# Editing a minibinder against a phosphopantetheine-binding protein

The target, a phosphopantetheine-binding protein from Gammaproteobacteria: MISKEKLLEIWKDALQENEVDLDKTLFDQGMDSIKVIDISEAIFKLTGIRLEWENFNITSSFNETYELLSSKFASA

The starting minibinder, 71 residues long: SNNKTIEEIIRELIYDLEGIRDWDKERVEKFEKQLKEEKDLTEEEIEEKKYVIKNLKKIIKGMEKIIKILQ

Here is the predicted structure of the unmutated complex.
Amino acid sequence: MISKEKLLEIWKDALQENEVDLDKTLFDQGMDSIKVIDISEAIFKLTGIRLEWENFNITSSFNETYELLSSKFASA
Amino acid sequence: SNNKTIEEIIRELIYDLEGIRDWDKERVEKFEKQLKEEKDLTEEEIEEKKYVIKNLKKIIKGMEKIIKILQ
């Protein structure tokens, strides 16, 4: 099971904000592709899961990413 | 903003994706130039730039596919 709190820390660190809109895309929050790469690497370090561009890109949101990662840990 | 058609929404998405793609291409060119011209880069800095370039090229290729599908 993936920790929502730890994933949120990744978002907060990348945005350098304490306020994160969980449903806005990274693009709408002013992120660029460098930050998308940084977030993807941080997620890999946290989970061992390397997200591909089809599943994680600048149009992704926190909630979409959390749901995707959570589904990868669910087996039943 | 107000009563957008589905076609207008798609066109705006294409415009945004093209902007991101072009920006990323500029970043790749800039980083490749830095790798060729900067004399004082550490091994860690070189590997980090190569990693970023590699991933930006994947993102660019992905954006090109999405744009083609939407058109």
């Amino acid at each position: 099971m993936i920790s929502k709190e730890k994933l949120l820390e990744i978002w907060k660190d990348a945005l350098q904000e304490n306020e994160v809109d969980l449903d806005k895309t990274l693009f709408d929050q002013g992120m660029d592709s460098i930050k998308v790469i940084d977030i993807s690497e941080a997620i890999f370090k946290l989970t061992g899961i390397r997200l591909e561009w089809e599943n994680f890109n600048i149009t992704s949101s926190f909630n979409e990413t959390y749901e995707l990662l959570s589904s990868k840990f669910a087996s039943a | 903003s107000n009563n957008k058609t589905i076609e207008e929404i798609i066109r705006e998405l294409i415009y945004d994706l093209e902007g991101i793609r072009d920006w990323d291409k500029e970043r790749v060119e800039k980083f490749e130039k830095q790798l060729k011209e900067e004399k004082d880069l550490t091994e860690e800095e070189i590997e980090e730039k190569k990693y970023v370039i590699k991933n930006l090229k994947k993102i660019i290729k992905g954006m090109e596919k999405i744009i083609k599908i939407l058109q």

The site on the target combines helical residues (Phe27, Ser33, Ile34, Ile37, Asp38 and Glu41) with loop residues, including Asp32, Arg50, Trp53, Glu54 and Ile58. The binder faces it with helices 1 and 2. The structures here are computed, and every judgment about binding rests on them rather than on measurement.

Each variant edits one binder residue in the reference, the best design so far, which is initially the starting design.

## Ile59→Ala

Ile59, in helix 2, rests against the target's Ile37. What happens when it shrinks to alanine?

The variant is expected to be a weaker binder, and the reference stays. No reliable pose emerges, so the cause is uncertain, though alanine offers less nonpolar surface to cover Ile37.

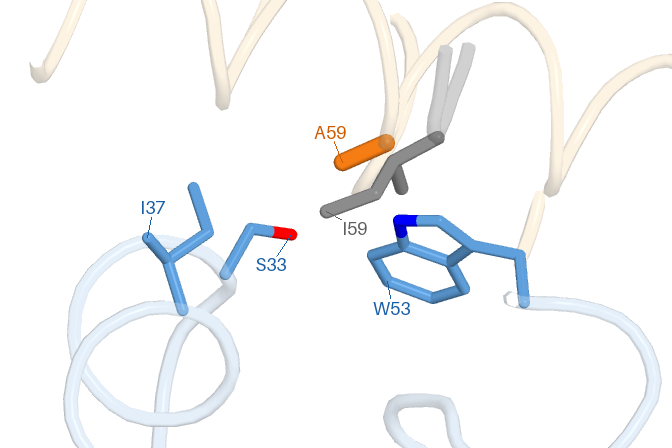
Ile59→Ala, with the old side chain in gray, the new one in orange, and target residues Ser33, Ile37 and Trp53 in blue. These views use one predicted model apiece and draw its polar contacts as dashes; only those that persist from model to model count as bonds in the text.

## Leu56→Pro

Leu56, in helix 2, lies against the target's Ile34 and Ile37. How does proline fare there?

The modelled interface deteriorates, and leucine is kept. The binder cannot be placed with confidence. Proline lacks leucine's reach and its backbone amide hydrogen, so it may disturb both the packing and the helix.

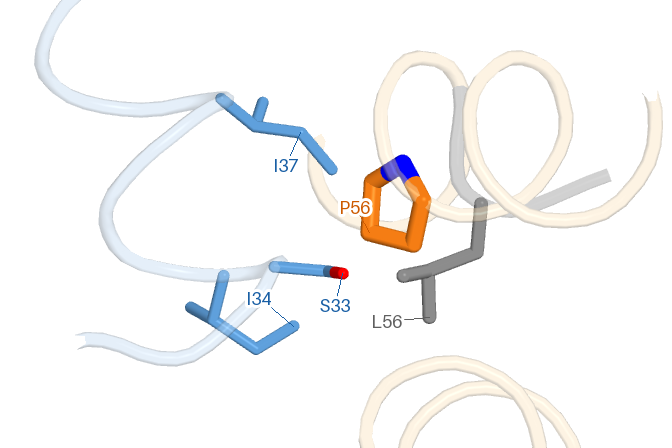
Leu56→Pro, laid onto the reference's pose, with target residues Ser33, Ile34 and Ile37.

## Leu56→Ile

Isoleucine has the same atoms as leucine. What does it do in place of Leu56, against the target's Ile34 and Ile37?

Weaker binding is predicted, with no dependable pose, and the edit is dropped. Isoleucine branches closer to the backbone, which suggests that shape matters here as well as hydrophobicity.

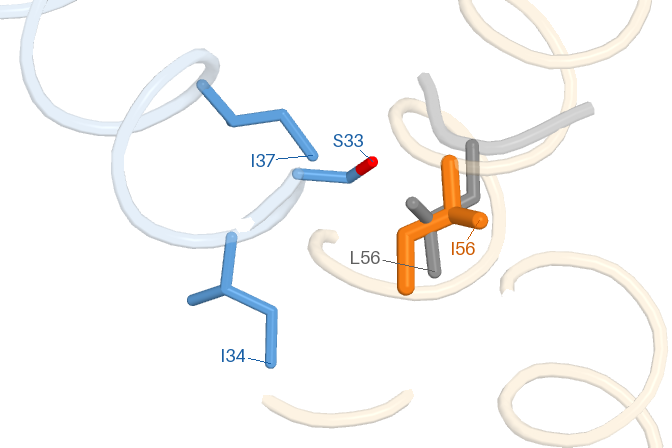
Leu56→Ile beside the target's Ser33, Ile34 and Ile37.

## Glu48→Arg

Glu48, in helix 2, has no consistent partner on the target. What follows from reversing its charge with arginine?

This variant is expected to be a stronger binder and becomes the reference. Arg48 forms a salt bridge with the target's Asp38, probably replacing repulsion with attraction. Further along the helix, Val52, Asn55 and Leu56 gain contacts with the target's Ile34, Trp53 and Ser33, respectively, as though the helix sits more snugly.

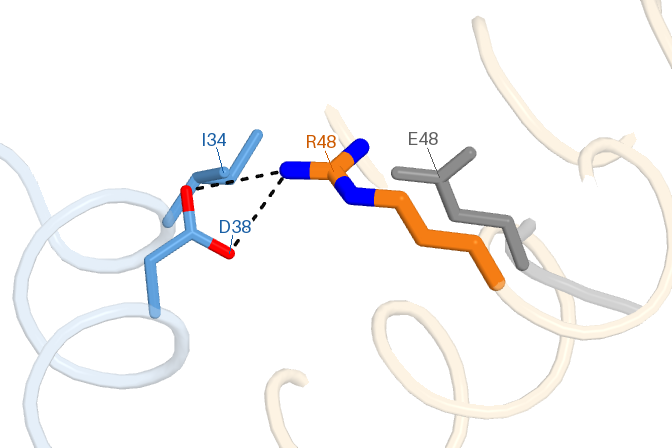
Glu48→Arg with the target's Ile34 and Asp38.

## Lys58→Phe

Lys58, in helix 2, only grazes the target's Trp53. Does phenylalanine make a difference?

The modelled interface is about as good as before, so Lys58 stays. Phe58 finds no lasting contact with the target. Placing one aromatic ring near another apparently does not suffice to make them stack.

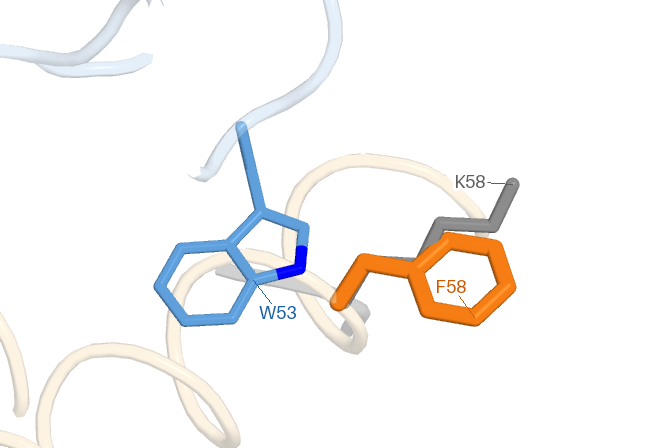
Lys58→Phe and the target's Trp53.

## Ile59→Ala, revisited

In the current reference, Ile59 still meets the target's Ile37. What does alanine do in this setting?

Predicted binding is essentially unchanged, and the reference stands. Ala59 now touches the target's Trp53, as do the binder's Met63 and Ile66, while Arg27 gains packing against the target's Asp32. Asn55 and Leu56 lose their respective contacts with the target's Trp53 and Ser33. These gains and losses may roughly cancel.

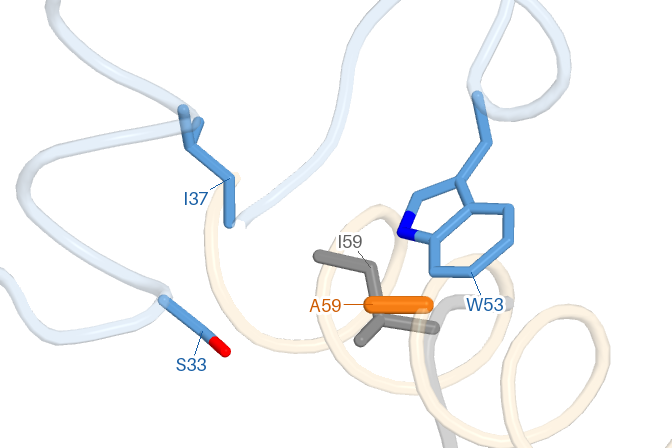
Ile59→Ala among target residues Ser33, Ile37 and Trp53.

## Leu56→Tyr

Leu56 now contacts the target's Ser33, Ile34 and Ile37. What is the effect of tyrosine?

The modelled interface deteriorates sharply, and the edit is set aside. There is no trustworthy pose to inspect, but a rigid ring with a hydroxyl tip is plausibly too bulky for the space leucine fills.

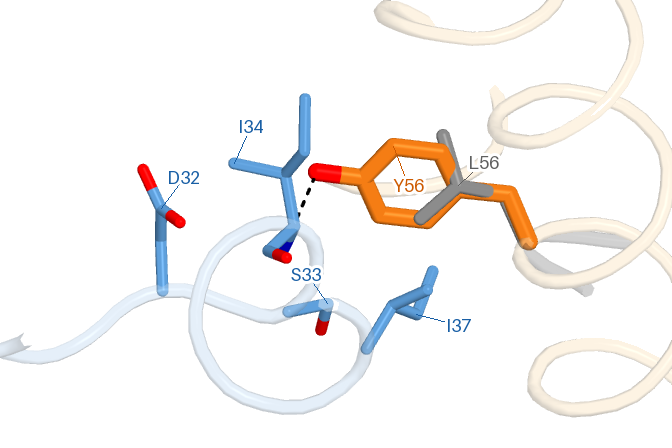
Leu56→Tyr with the target's Asp32, Ser33, Ile34 and Ile37.

## Asp16→Glu

Asp16, in helix 1, leans on the target's Phe27. What comes of lengthening it to glutamate?

Expected binding stays about level, and the edit is not adopted. Glu16 only brushes Phe27, and the binder's Asn55 loses touch with the target's Trp53. Either acid presents a charge to a nonpolar ring, which may be why extra length gains nothing.

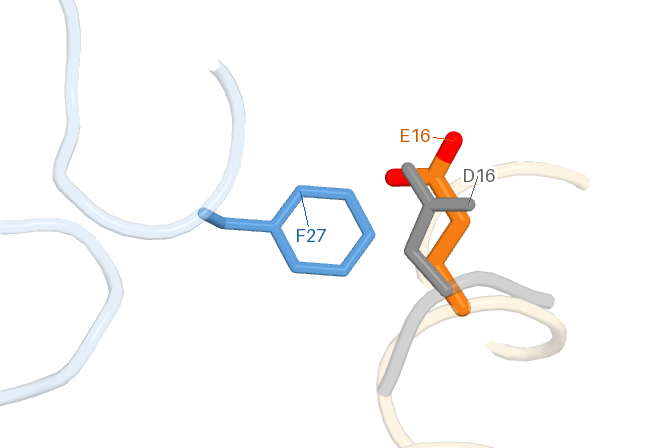
Asp16→Glu next to the target's Phe27.

## Val52→Ala

Val52, in helix 2, sits against the target's Ile34. How does the design respond to alanine?

It is expected to be a much weaker binder, so valine remains. The complex has no convincing pose. Valine's two methyl groups probably help to bury Ile34, and removing them may leave a gap.

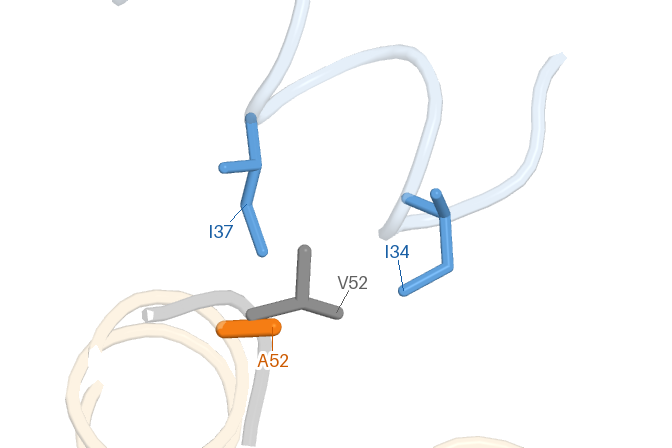
Val52→Ala with target residues Ile34 and Ile37.

## Asp24→Asn

Asp24, in helix 1, hydrogen-bonds to the target's Ser33. What if neutral asparagine takes its place?

The modelled interface deteriorates, and Asp24 is retained. Asn24 still bonds to Ser33, but the binder's Phe31 and Asn55 part from the target's Ile34 and Trp53, respectively. A carboxylate generally accepts hydrogen bonds more strongly than an amide, so the surviving bond may be worth less.

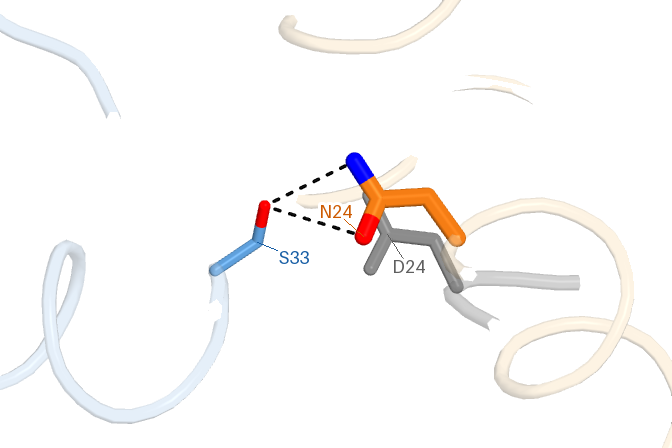
Asp24→Asn beside the target's Ser33.

## Leu56→Phe

Phenylalanine offers tyrosine's ring without the hydroxyl. How does it compare with Leu56 against the target's Ser33, Ile34 and Ile37?

Far weaker binding is predicted, and leucine again stays. No reliable pose is found. Since both rings fare badly, the hydroxyl alone is unlikely to be the problem. A need for leucine's particular shape would fit the proline, isoleucine and aromatic results alike.

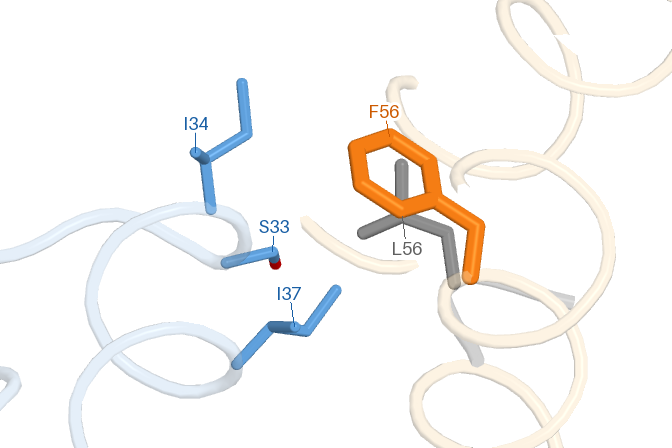
Leu56→Phe with the target's Ser33, Ile34 and Ile37.

## Asp16→Met

Asp16 still lies against the target's Phe27. What changes with methionine, which is uncharged and flexible?

The modelled interface improves, and this variant becomes the reference. Met16 keeps the Phe27 contact, while the target's Trp53 gains the binder's Ile66 as a partner and loses Asn55. Given that glutamate makes little difference, the likely benefit is a nonpolar, sulfur-containing side chain against the ring, rather than length alone.

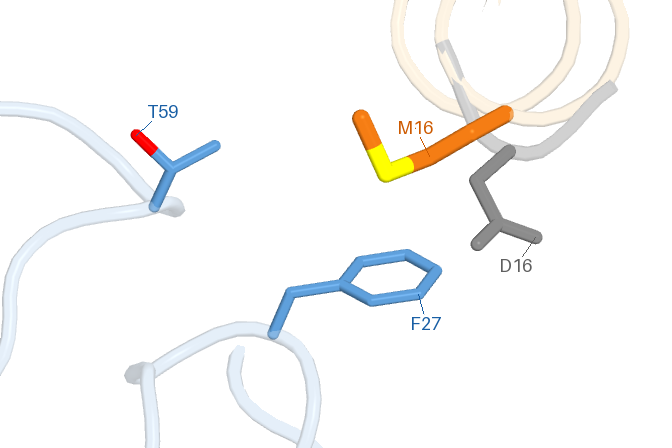
Asp16→Met with target residues Phe27 and Thr59.

## Ile59→Ala, in another setting

With Arg48 and Met16 both present, Ile59 continues to touch the target's Ile37. What does alanine do now?

The variant is expected to be a much weaker binder and is not kept. Ala59 shifts to the target's Trp53, and the binder's Lys65 gains a salt bridge with the target's Glu54. However, the binder's Trp23 leaves the target's Asp32 and Ile34, and Tyr51 loses its hydrogen bond to the target's Arg50.

Shortening this side chain may let the binder resettle, at a cost that depends on the surrounding sequence. An edit that is neutral in one design need not be neutral in the next.

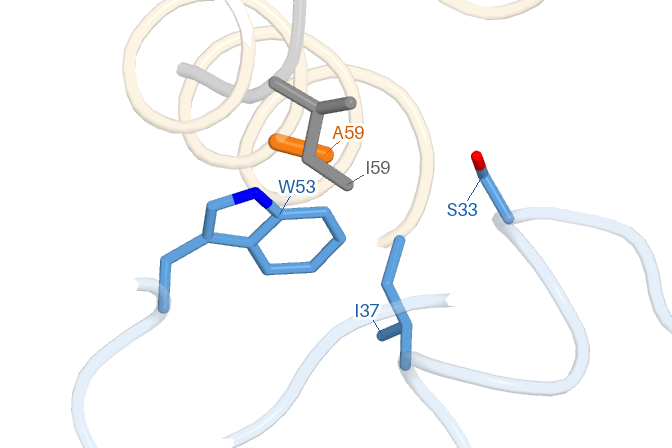
Ile59→Ala shown with the target's Ser33, Ile37 and Trp53.

## Gly62→Leu

Gly62, in helix 2, makes only glancing contact with the target's Trp53. What happens when leucine is placed there?

The modelled interface improves greatly, giving a new reference. Leu62 lies against the target's Trp53 and Glu54. The binder's Asn55 and Lys58 also close in on Trp53, with Asn55 adding a hydrogen bond, while Ile66 loses contact with it. Leucine probably fills space that glycine leaves empty, and it may also steady the helix.

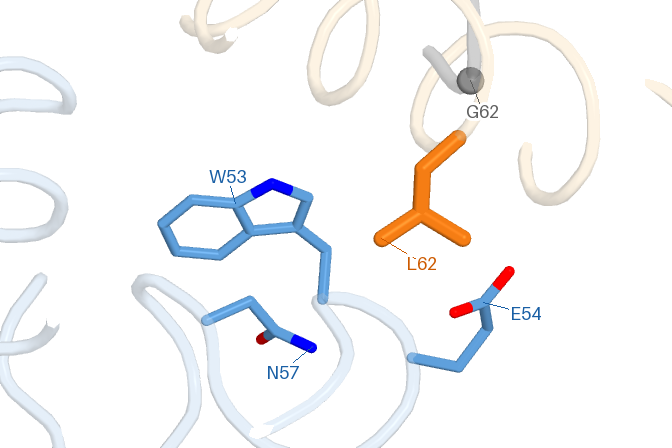
Gly62→Leu with the target's Trp53, Glu54 and Asn57.

## Tyr51→Gly

Tyr51, in helix 2, covers the target's Ile37 and hydrogen-bonds to its Glu41 and Arg50. What results from a change to glycine?

Predicted binding falls steeply, so tyrosine stays. The pose is uncertain, but glycine removes both the ring and the hydroxyl behind those contacts, and its flexibility may loosen the helix.

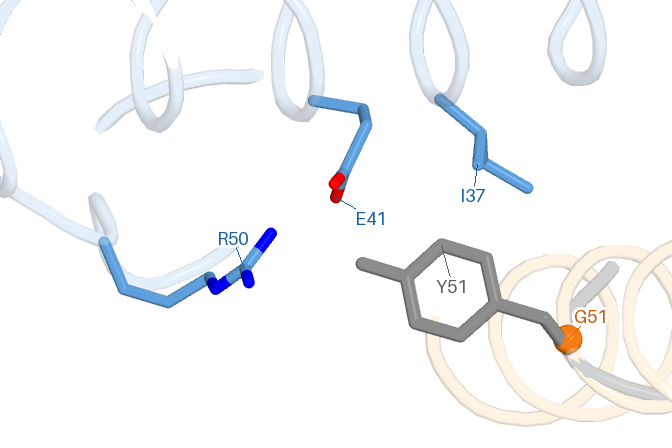
Tyr51→Gly, laid onto the reference's pose, with target residues Ile37, Glu41 and Arg50.

## Phe31→Ser

Phe31, in helix 1, touches the target's Ile34. How does small, polar serine fare?

The modelled interface holds roughly steady, and the reference keeps Phe31. Ser31 has no persistent target contact. The ring may be dispensable because the binder's Trp23, Arg27, Val52 and Leu56 also surround Ile34.

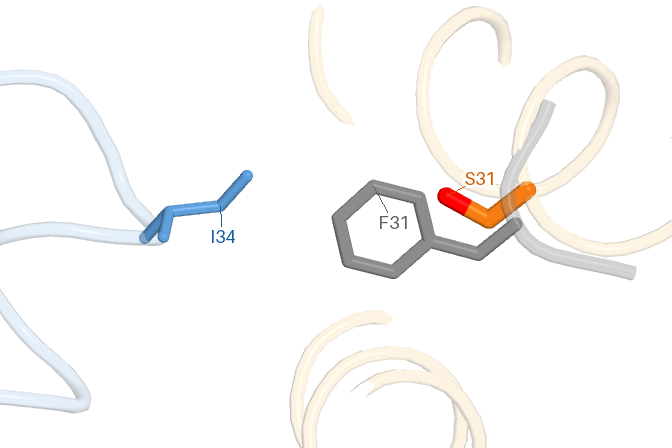
Phe31→Ser and the target's Ile34.

## Asn55→Met

Asn55, in helix 2, contacts the target's Ile37 and Trp53 and hydrogen-bonds to the latter. What does methionine do here?

A much weaker binder is expected, and the edit is dropped. Met55 keeps only the Ile37 contact. The binder's Ile20, Leu56 and Lys58 also lose the target's Phe27, Ser33 and Trp53, respectively. Asparagine's compact amide probably helps to position the helix in a way that a longer, nonpolar side chain cannot.

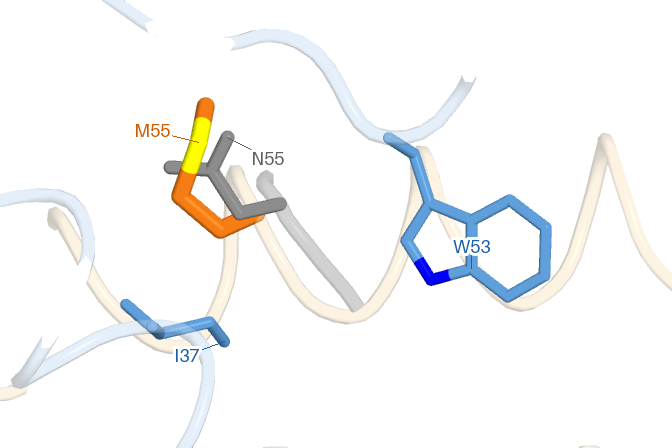
Asn55→Met with target residues Ile37 and Trp53.

## The resulting design and what the target wants

The best design overall carries Glu48→Arg, Asp16→Met and Gly62→Leu. Its interface is predicted with confidence, and it is expected to be a much stronger binder than the start.

Its sequence: SNNKTIEEIIRELIYMLEGIRDWDKERVEKFEKQLKEEKDLTEEEIERKKYVIKNLKKIIKLMEKIIKILQ

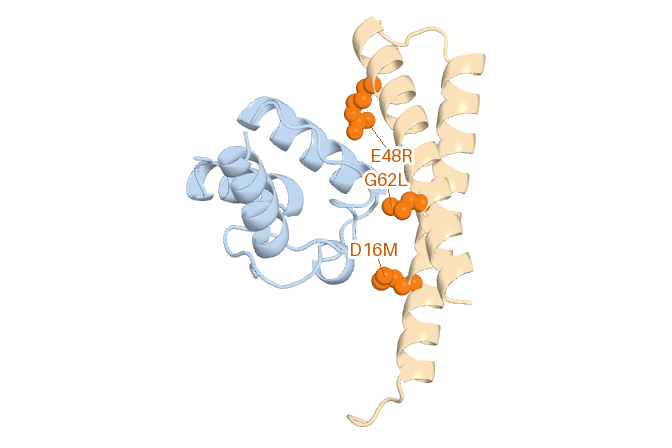
The whole final complex, with the target in pale blue, the binder in pale orange, and the side chains that differ from the start as orange spheres.

The predictions favor a closely fitted nonpolar core over the target's Ile34 and Ile37, supplied by the binder's Val52, Leu56 and Ile59. Tyr51 extends that core and hydrogen-bonds to the target's Glu41 and Arg50. For the target's aromatic residues, they favor nonpolar partners: Met16 against Phe27 and Leu62 against Trp53. The preferred polar pairings are specific, joining the binder's Arg48, Asp24 and Asn55 to the target's Asp38, Ser33 and Trp53, respectively.

Binder positions 31 and 58 tolerate the edits tried, without gain. The predictions disfavor trimming positions 51 and 52 and, in most settings, 59. They also weigh against proline, isoleucine or aromatic rings at 56, a neutral amide at 24, and trading the hydrogen bond at 55 for nonpolar bulk.